The starting design is a 119-residue nanobody that sits against a largely helical face of its target, a putative pterin-4-alpha-carbinolamine dehydratase from Corynebacterium.

Target sequence: MNSLFDVSPHWSSENAKLTAHFNTENFATGLKFVNLIGASAEEANHHPDILLTYGFVEITLTSHDVGEITDRDVSLANIIDAHAKALEISAKA

Starting design: QVQLQESGGGLVQAGGSLRLSCAASERNLSIYFSGWYRQAPGKEREFVATIYSFGIILYADSVKGRFTISRDNAKNTVYLQMNSLKPEDTAVYYCAAAVLRSGTFVNYWGQGTQVTVSS

Folding the sequences together gives this model.
Amino acid sequence: MNSLFDVSPHWSSENAKLTAHFNTENFATGLKFVNLIGASAEEANHHPDILLTYGFVEITLTSHDVGEITDRDVSLANIIDAHAKALEISAKA
Amino acid sequence: QVQLQESGGGLVQAGGSLRLSCAASERNLSIYFSGWYRQAPGKEREFVATIYSFGIILYADSVKGRFTISRDNAKNTVYLQMNSLKPEDTAVYYCAAAVLRSGTFVNYWGQGTQVTVSS
């Protein structure tokens, strides 16, 4: 049973969504990041909205079946943070 | 329930080697990734290395070429071979694992093992 307090401060919890901005600096790093996120989403059968740009990746998580943030969102957010650390990607505060 | 136990830490002179081990207490875990983090006194915990279930291995830039992560699935154990150790590698090393349970990831941490590299 995870709560909103189990995510890093760089995740914004507004409008029943978790949102984070990751400064990937270049497209290739962003693509690696998105591929790791995608693999995790498939394993969890829970999928974020992903915006991949040249210099950043923005992730939005929510549980559409209930219209709010759930443990699935929180656990995936924490995995995404682990991917970012492993790729040495910083998150916007 | 799941416990991660690190071993292999100790005191070593610069240029030396150590091998850390991290054993999981339960069998039949669906480990998504496992890896190593470290924390020096007065500093934030930092990433060292991770190995994913699908074979990808990632290292922090500061340890590339010197450290090697590996896994023995039969023993539910992950290893960190640390070569060419420097005083800057001195830290408590923590094992971490992400386990997939019913579509939700659960993170586990070990208690840590001290590595001290003397000049």

All structures and outcomes here are computed predictions, plausible but not verified by experiment. Numbering runs sequentially along each chain and follows no antibody scheme.

The binder's CDR1 lies against target residues S40, E43, I79 and A82. CDR2 covers the target's L36, A39, H83, A86 and L87, while CDR3 meets its S40, E43, A44 and I79. In the binder's framework, F47 rests on target K85 and A86. Each variant is compared with the template, the best design so far.

Binder F105, in CDR3, rests against target S40, A44 and I79. Is the F105I variant at least as good as the template? No, it is predicted to fall far short. It has no reliable pose, suggesting that a smaller, branched side chain cannot replace the broad ring.

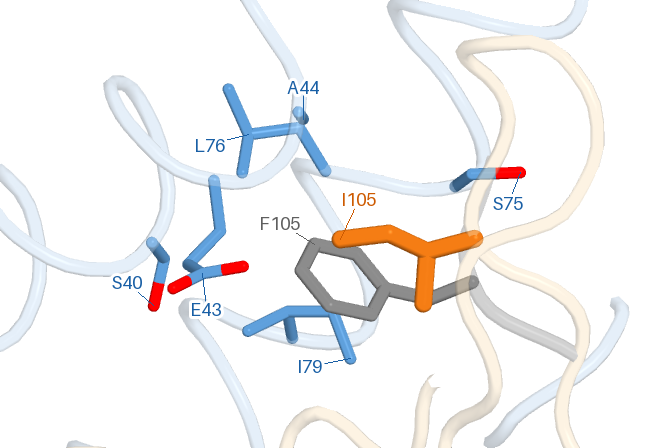
F105I near target S40, A44 and I79, with the old side chain gray, the new one orange and target residues blue. Only one of the repeated predictions is pictured each time, with dashes for its possible hydrogen bonds; only those that persist from model to model count as bonds in the text.

At the same site, is F105L an upgrade or a downgrade? A large predicted downgrade. The binder again cannot be placed with confidence, so hydrophobicity alone seems insufficient here.

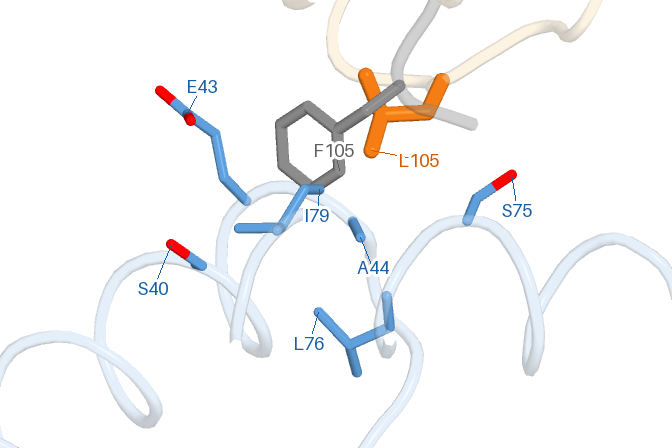
F105L beside target S40, A44 and I79.

Binder T104, in CDR3, only grazes target R72 and S75. Would you keep T104L or drop it? Keep it: predicted binding improves, and it becomes the template. Leucine settles against target D71 and R72, probably because it reaches the nonpolar stems of these charged side chains better than threonine does.

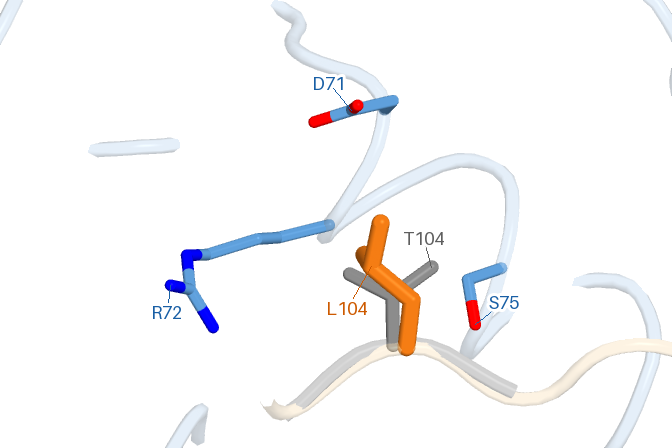
T104L beside target D71, R72 and S75.

In CDR3, binder L104 leans on target D71 and R72, and binder N107 brushes target N78 and I79. What does L104V+N107D do to target engagement? It is predicted to weaken it greatly. No dependable pose emerges. Valine's shorter reach or aspartate's charge could be responsible, but their effects cannot be separated.

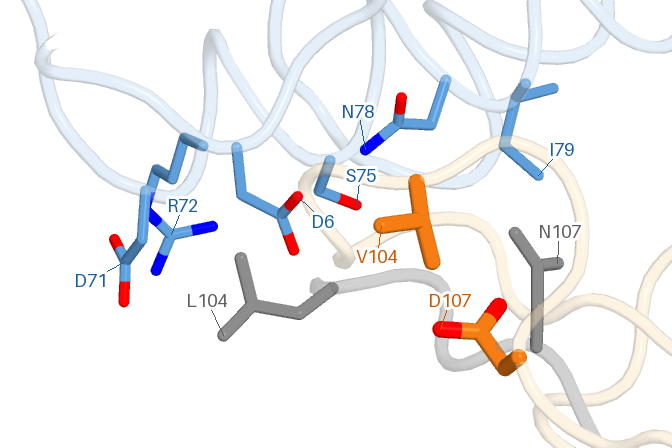
L104V+N107D laid onto the template's pose, near target D71, R72, N78 and I79.

Binder F33, in CDR1, contacts target I79 and A82, while binder L58, in CDR2, contacts target A86 and L87. Should F33L+L58I bind worse than the template? No, the prediction is about the same, and the template stays. L33 retains target I79, I58 retains target A86, and binder Y32 gains contact with target I79, perhaps offsetting the losses.

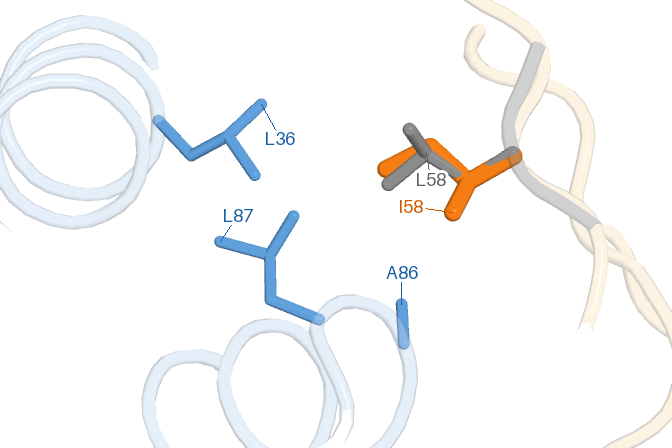
L58I beside target L36, A86 and L87.

Binder F54, in CDR2, touches target L36 and A39. Binder F105 covers target S40, A44 and I79, with a backbone hydrogen bond to target S75. Does F54Y+F105V measure up to the template? No, its predicted binding is far poorer. The pose is uncertain, as with the earlier replacements of F105, so losing that ring is a likely cause, though F54Y may contribute.

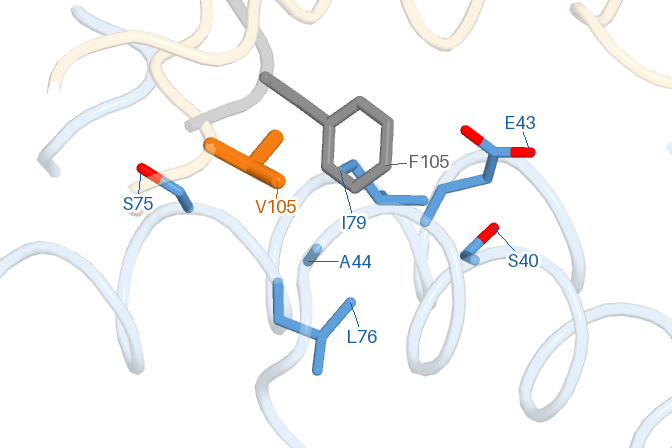
F105V among target S40, A44, S75 and I79.

Binder S30, in CDR1, has no consistent contact with the target. Is S30R a step up or down? Neither; it is a sideways move in the prediction and is not carried forward. Arginine forms a salt bridge with target E43, but the cost of shedding water and ordering a long side chain may cancel the benefit.

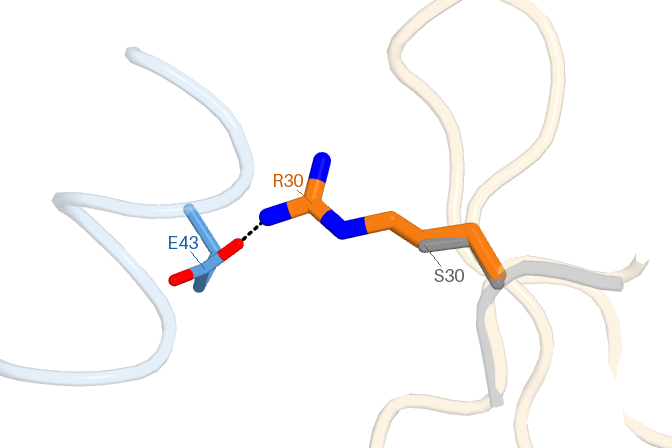
S30R beside target E43.

The ring of binder F105 still spans target S40, A44 and I79. Is F105N one to keep or drop? Drop it; predicted binding suffers badly. There is no convincing pose, and a small polar amide is presumably a poor partner for the target's alanine and isoleucine.

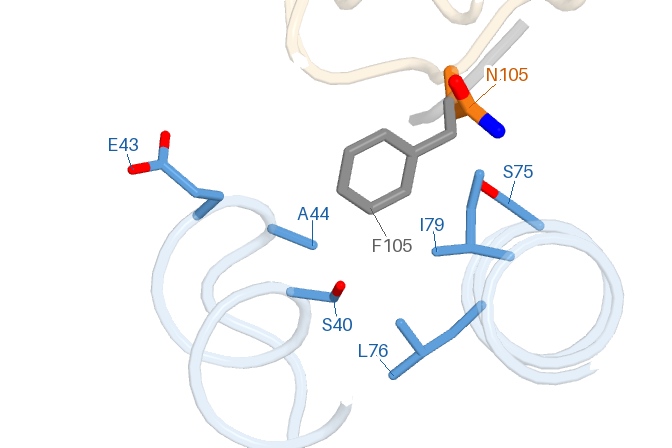
F105N laid onto the template's pose, near target S40, A44 and I79.

Binder L104 lies against target D71 and R72. How does L104F affect engagement? It is expected to weaken it. Phenylalanine loses those contacts and merely skims target S75, suggesting that a rigid ring cannot settle where leucine does.

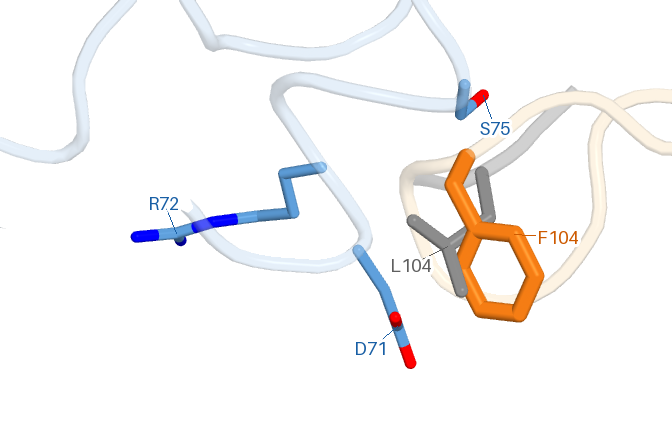
L104F beside target D71, R72 and S75.

Binder I56, in CDR2, grazes target L36, and binder L100, in CDR3, rests on target E43. Should I56T+L100V bind worse than the template? No, it should bind about equally by prediction, so the template is unchanged. T56 has no lasting contact, while V100 still meets target E43, now joined by binder F105. Both mutated positions seem to tolerate a smaller side chain.

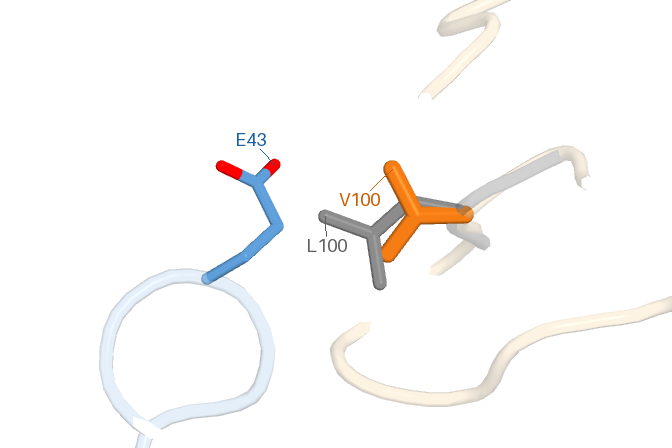
L100V beside target E43.

Binder F33 contacts target I79 and A82, whereas binder V99, in CDR3, has no regular partner on the target. Does F33P+V99I clear the bar set by the template? No, it is predicted to miss by a wide margin. The binder takes a different pose, with P33 against target F5 and I99 still unengaged. Proline may distort the CDR1 backbone, although neither mutation is tested alone.

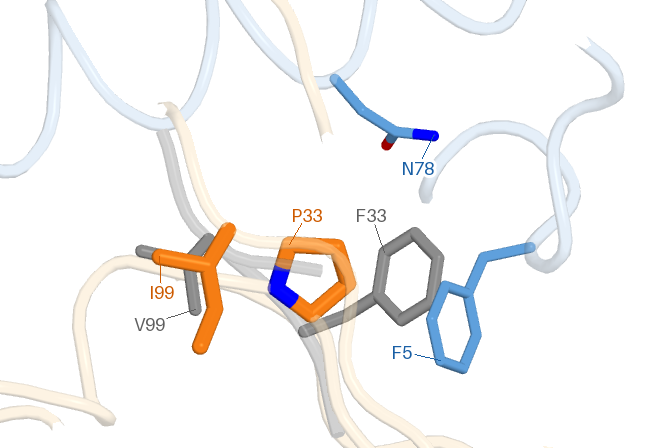
F33P+V99I near target F5 and N78, with the template laid onto the variant's pose.

Binder Y52, in CDR2, presses against target L36 and H83 and hydrogen-bonds to the latter. Binder L58 touches target A86 and L87. Is Y52R+L58I an upgrade or a downgrade? A severe predicted downgrade, with no trustworthy pose. Since L58I is tolerated alongside F33L, suspicion falls on Y52R, which trades a hydrogen-bonding ring for a flexible, charged chain.

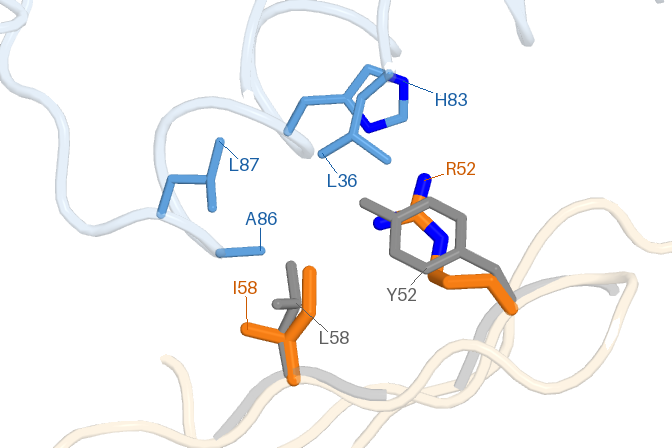
Y52R+L58I laid onto the template's pose, near target L36, H83, A86 and L87.

Binder F54 meets target L36 and A39, and binder L104 meets target D71 and R72. Would you keep F54Y+L104K? No, drop it; modelled binding suffers. Y54 retains only target A39, while K104 keeps leucine's partners and adds a salt bridge to target D71. The lost packing, or a positive charge beside target R72, may outweigh that bridge.

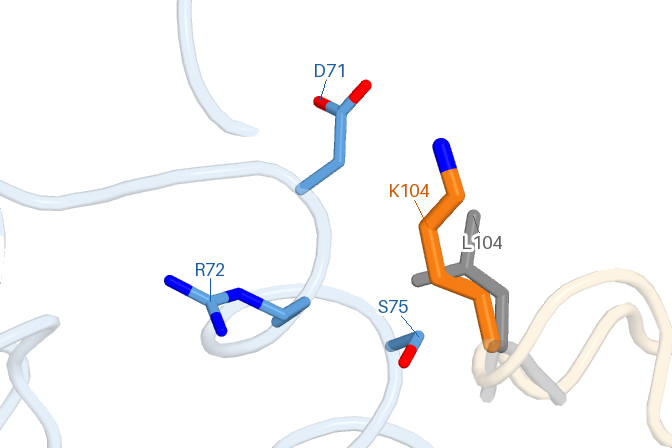
L104K beside target D71, R72 and S75.

Binder S30 makes no stable contact, and binder N107 lightly touches target N78 and I79. What does S30R+N107T mean for engagement? It is predicted to strengthen it, and this variant becomes the template. R30 forms its salt bridge with target E43, and T107 just brushes target I79. Because S30R alone is neutral, N107T appears to matter, by itself or together with arginine, though its contacts do not show why.

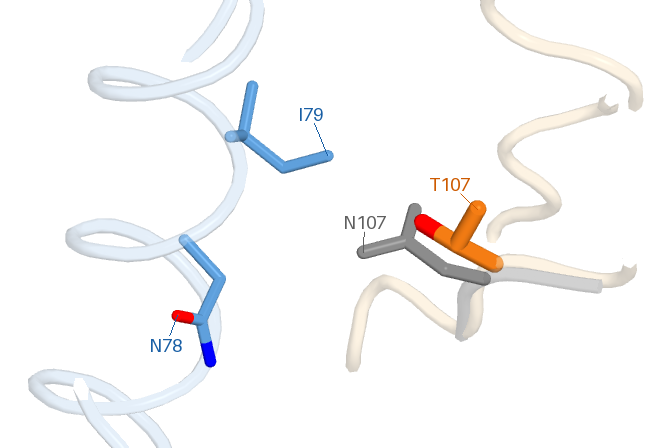
N107T beside target N78 and I79.

Binder F33 sits on target I79 and A82, while binder V106, in CDR3, has no persistent target contact. Should F33L+V106Y bind worse than the template? No, it is predicted to bind better, and both mutations are carried forward. L33 only grazes target H83, and Y106 remains unengaged. Binder F54 also loses target A39, and binder F105 loses target A44. These contacts do not explain the gain, and neither mutation can take sole credit.

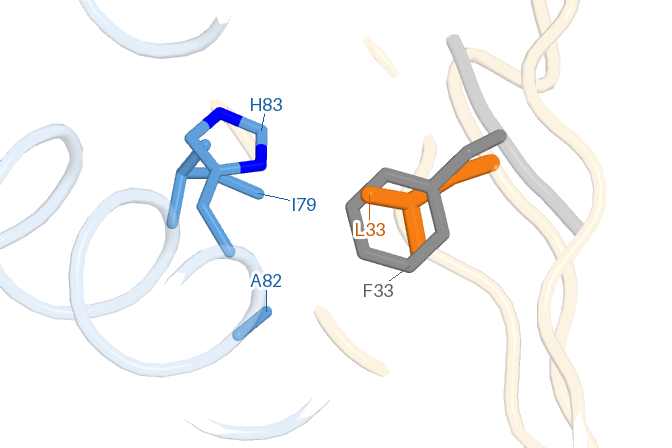
F33L beside target I79, A82 and H83.

Binder R30 pairs with target E43, and binder Y59, in CDR2, skims target E88. Is R30Y+Y59R at least as good as the template? Yes, it is a predicted match, though the template stays. Y30 rests against target E43 and hydrogen-bonds to it, which may substitute for the salt bridge. R59 makes no consistent contact, and binder F105 regains target A44.

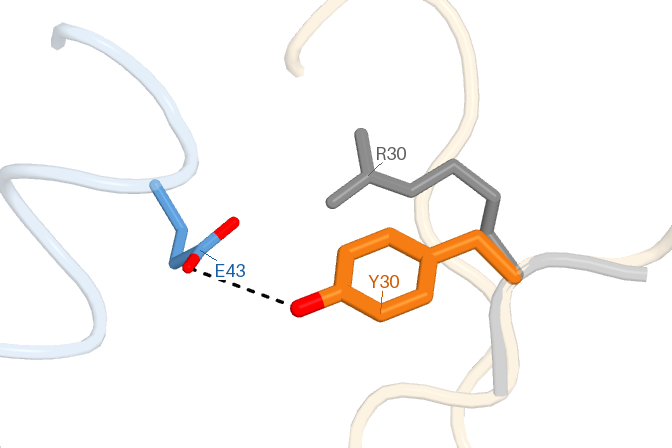
R30Y beside target E43.

Binder Y52 contacts target L36 and H83, hydrogen-bonding to the histidine, while binder G103, in CDR3, scarcely reaches target A44. Is Y52K+G103L an upgrade or a downgrade? A steep downgrade in predicted binding. The pose changes: K52 hydrogen-bonds to the backbone of target D6, and L103 lies against target A39 and S40, with a backbone hydrogen bond to the serine. Losing the tyrosine, losing glycine's flexibility, or both could be the cause.

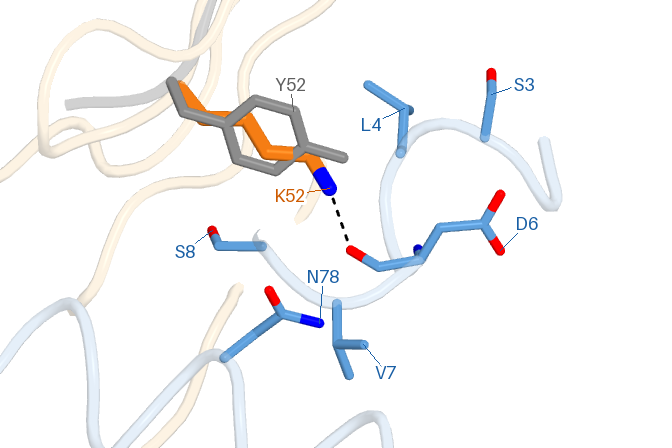
Y52K near target L4, D6 and V7, with the template laid onto the variant's pose.

The best design of the series carries S30R+F33L+T104L+V106Y+N107T. It has a confidently modelled interface and is predicted to bind far better than the start.

Final design: QVQLQESGGGLVQAGGSLRLSCAASERNLRIYLSGWYRQAPGKEREFVATIYSFGIILYADSVKGRFTISRDNAKNTVYLQMNSLKPEDTAVYYCAAAVLRSGLFYTYWGQGTQVTVSS

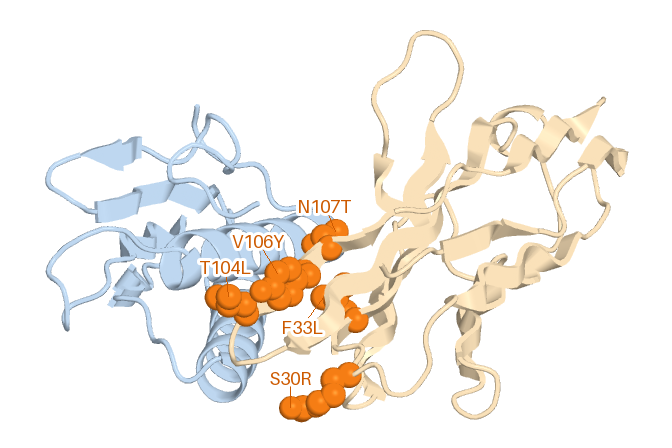
The final complex, with the target pale blue, the binder pale orange and the side chains that differ from the start as orange spheres.

Against this target, the predictions favor aromatic side chains at two binder positions. F105 covers target S40 and I79, with a backbone hydrogen bond to target S75, and Y52 lies on target L36 and H83, hydrogen-bonding to the histidine. The case for F105 is firmer, because Y52 is only replaced alongside other mutations. At binder position 104, they favor leucine against target D71 and R72 over either threonine or phenylalanine.

Around these, binder Y32 hydrogen-bonds to target S40, and binder F47, F54 and L58 supply hydrophobic contact with target L36 and the stretch from K85 to L87. Target E43 accepts arginine or tyrosine from binder position 30, and leucine or valine from position 100. Binder L33, Y106 and T107 are favored in the combinations tested, despite making little direct contact.

The predictions argue against aliphatic or small polar residues at binder position 105 and, less directly, against positive charges at 52 and proline at 33. They also caution against counting on a new salt bridge alone to improve binding.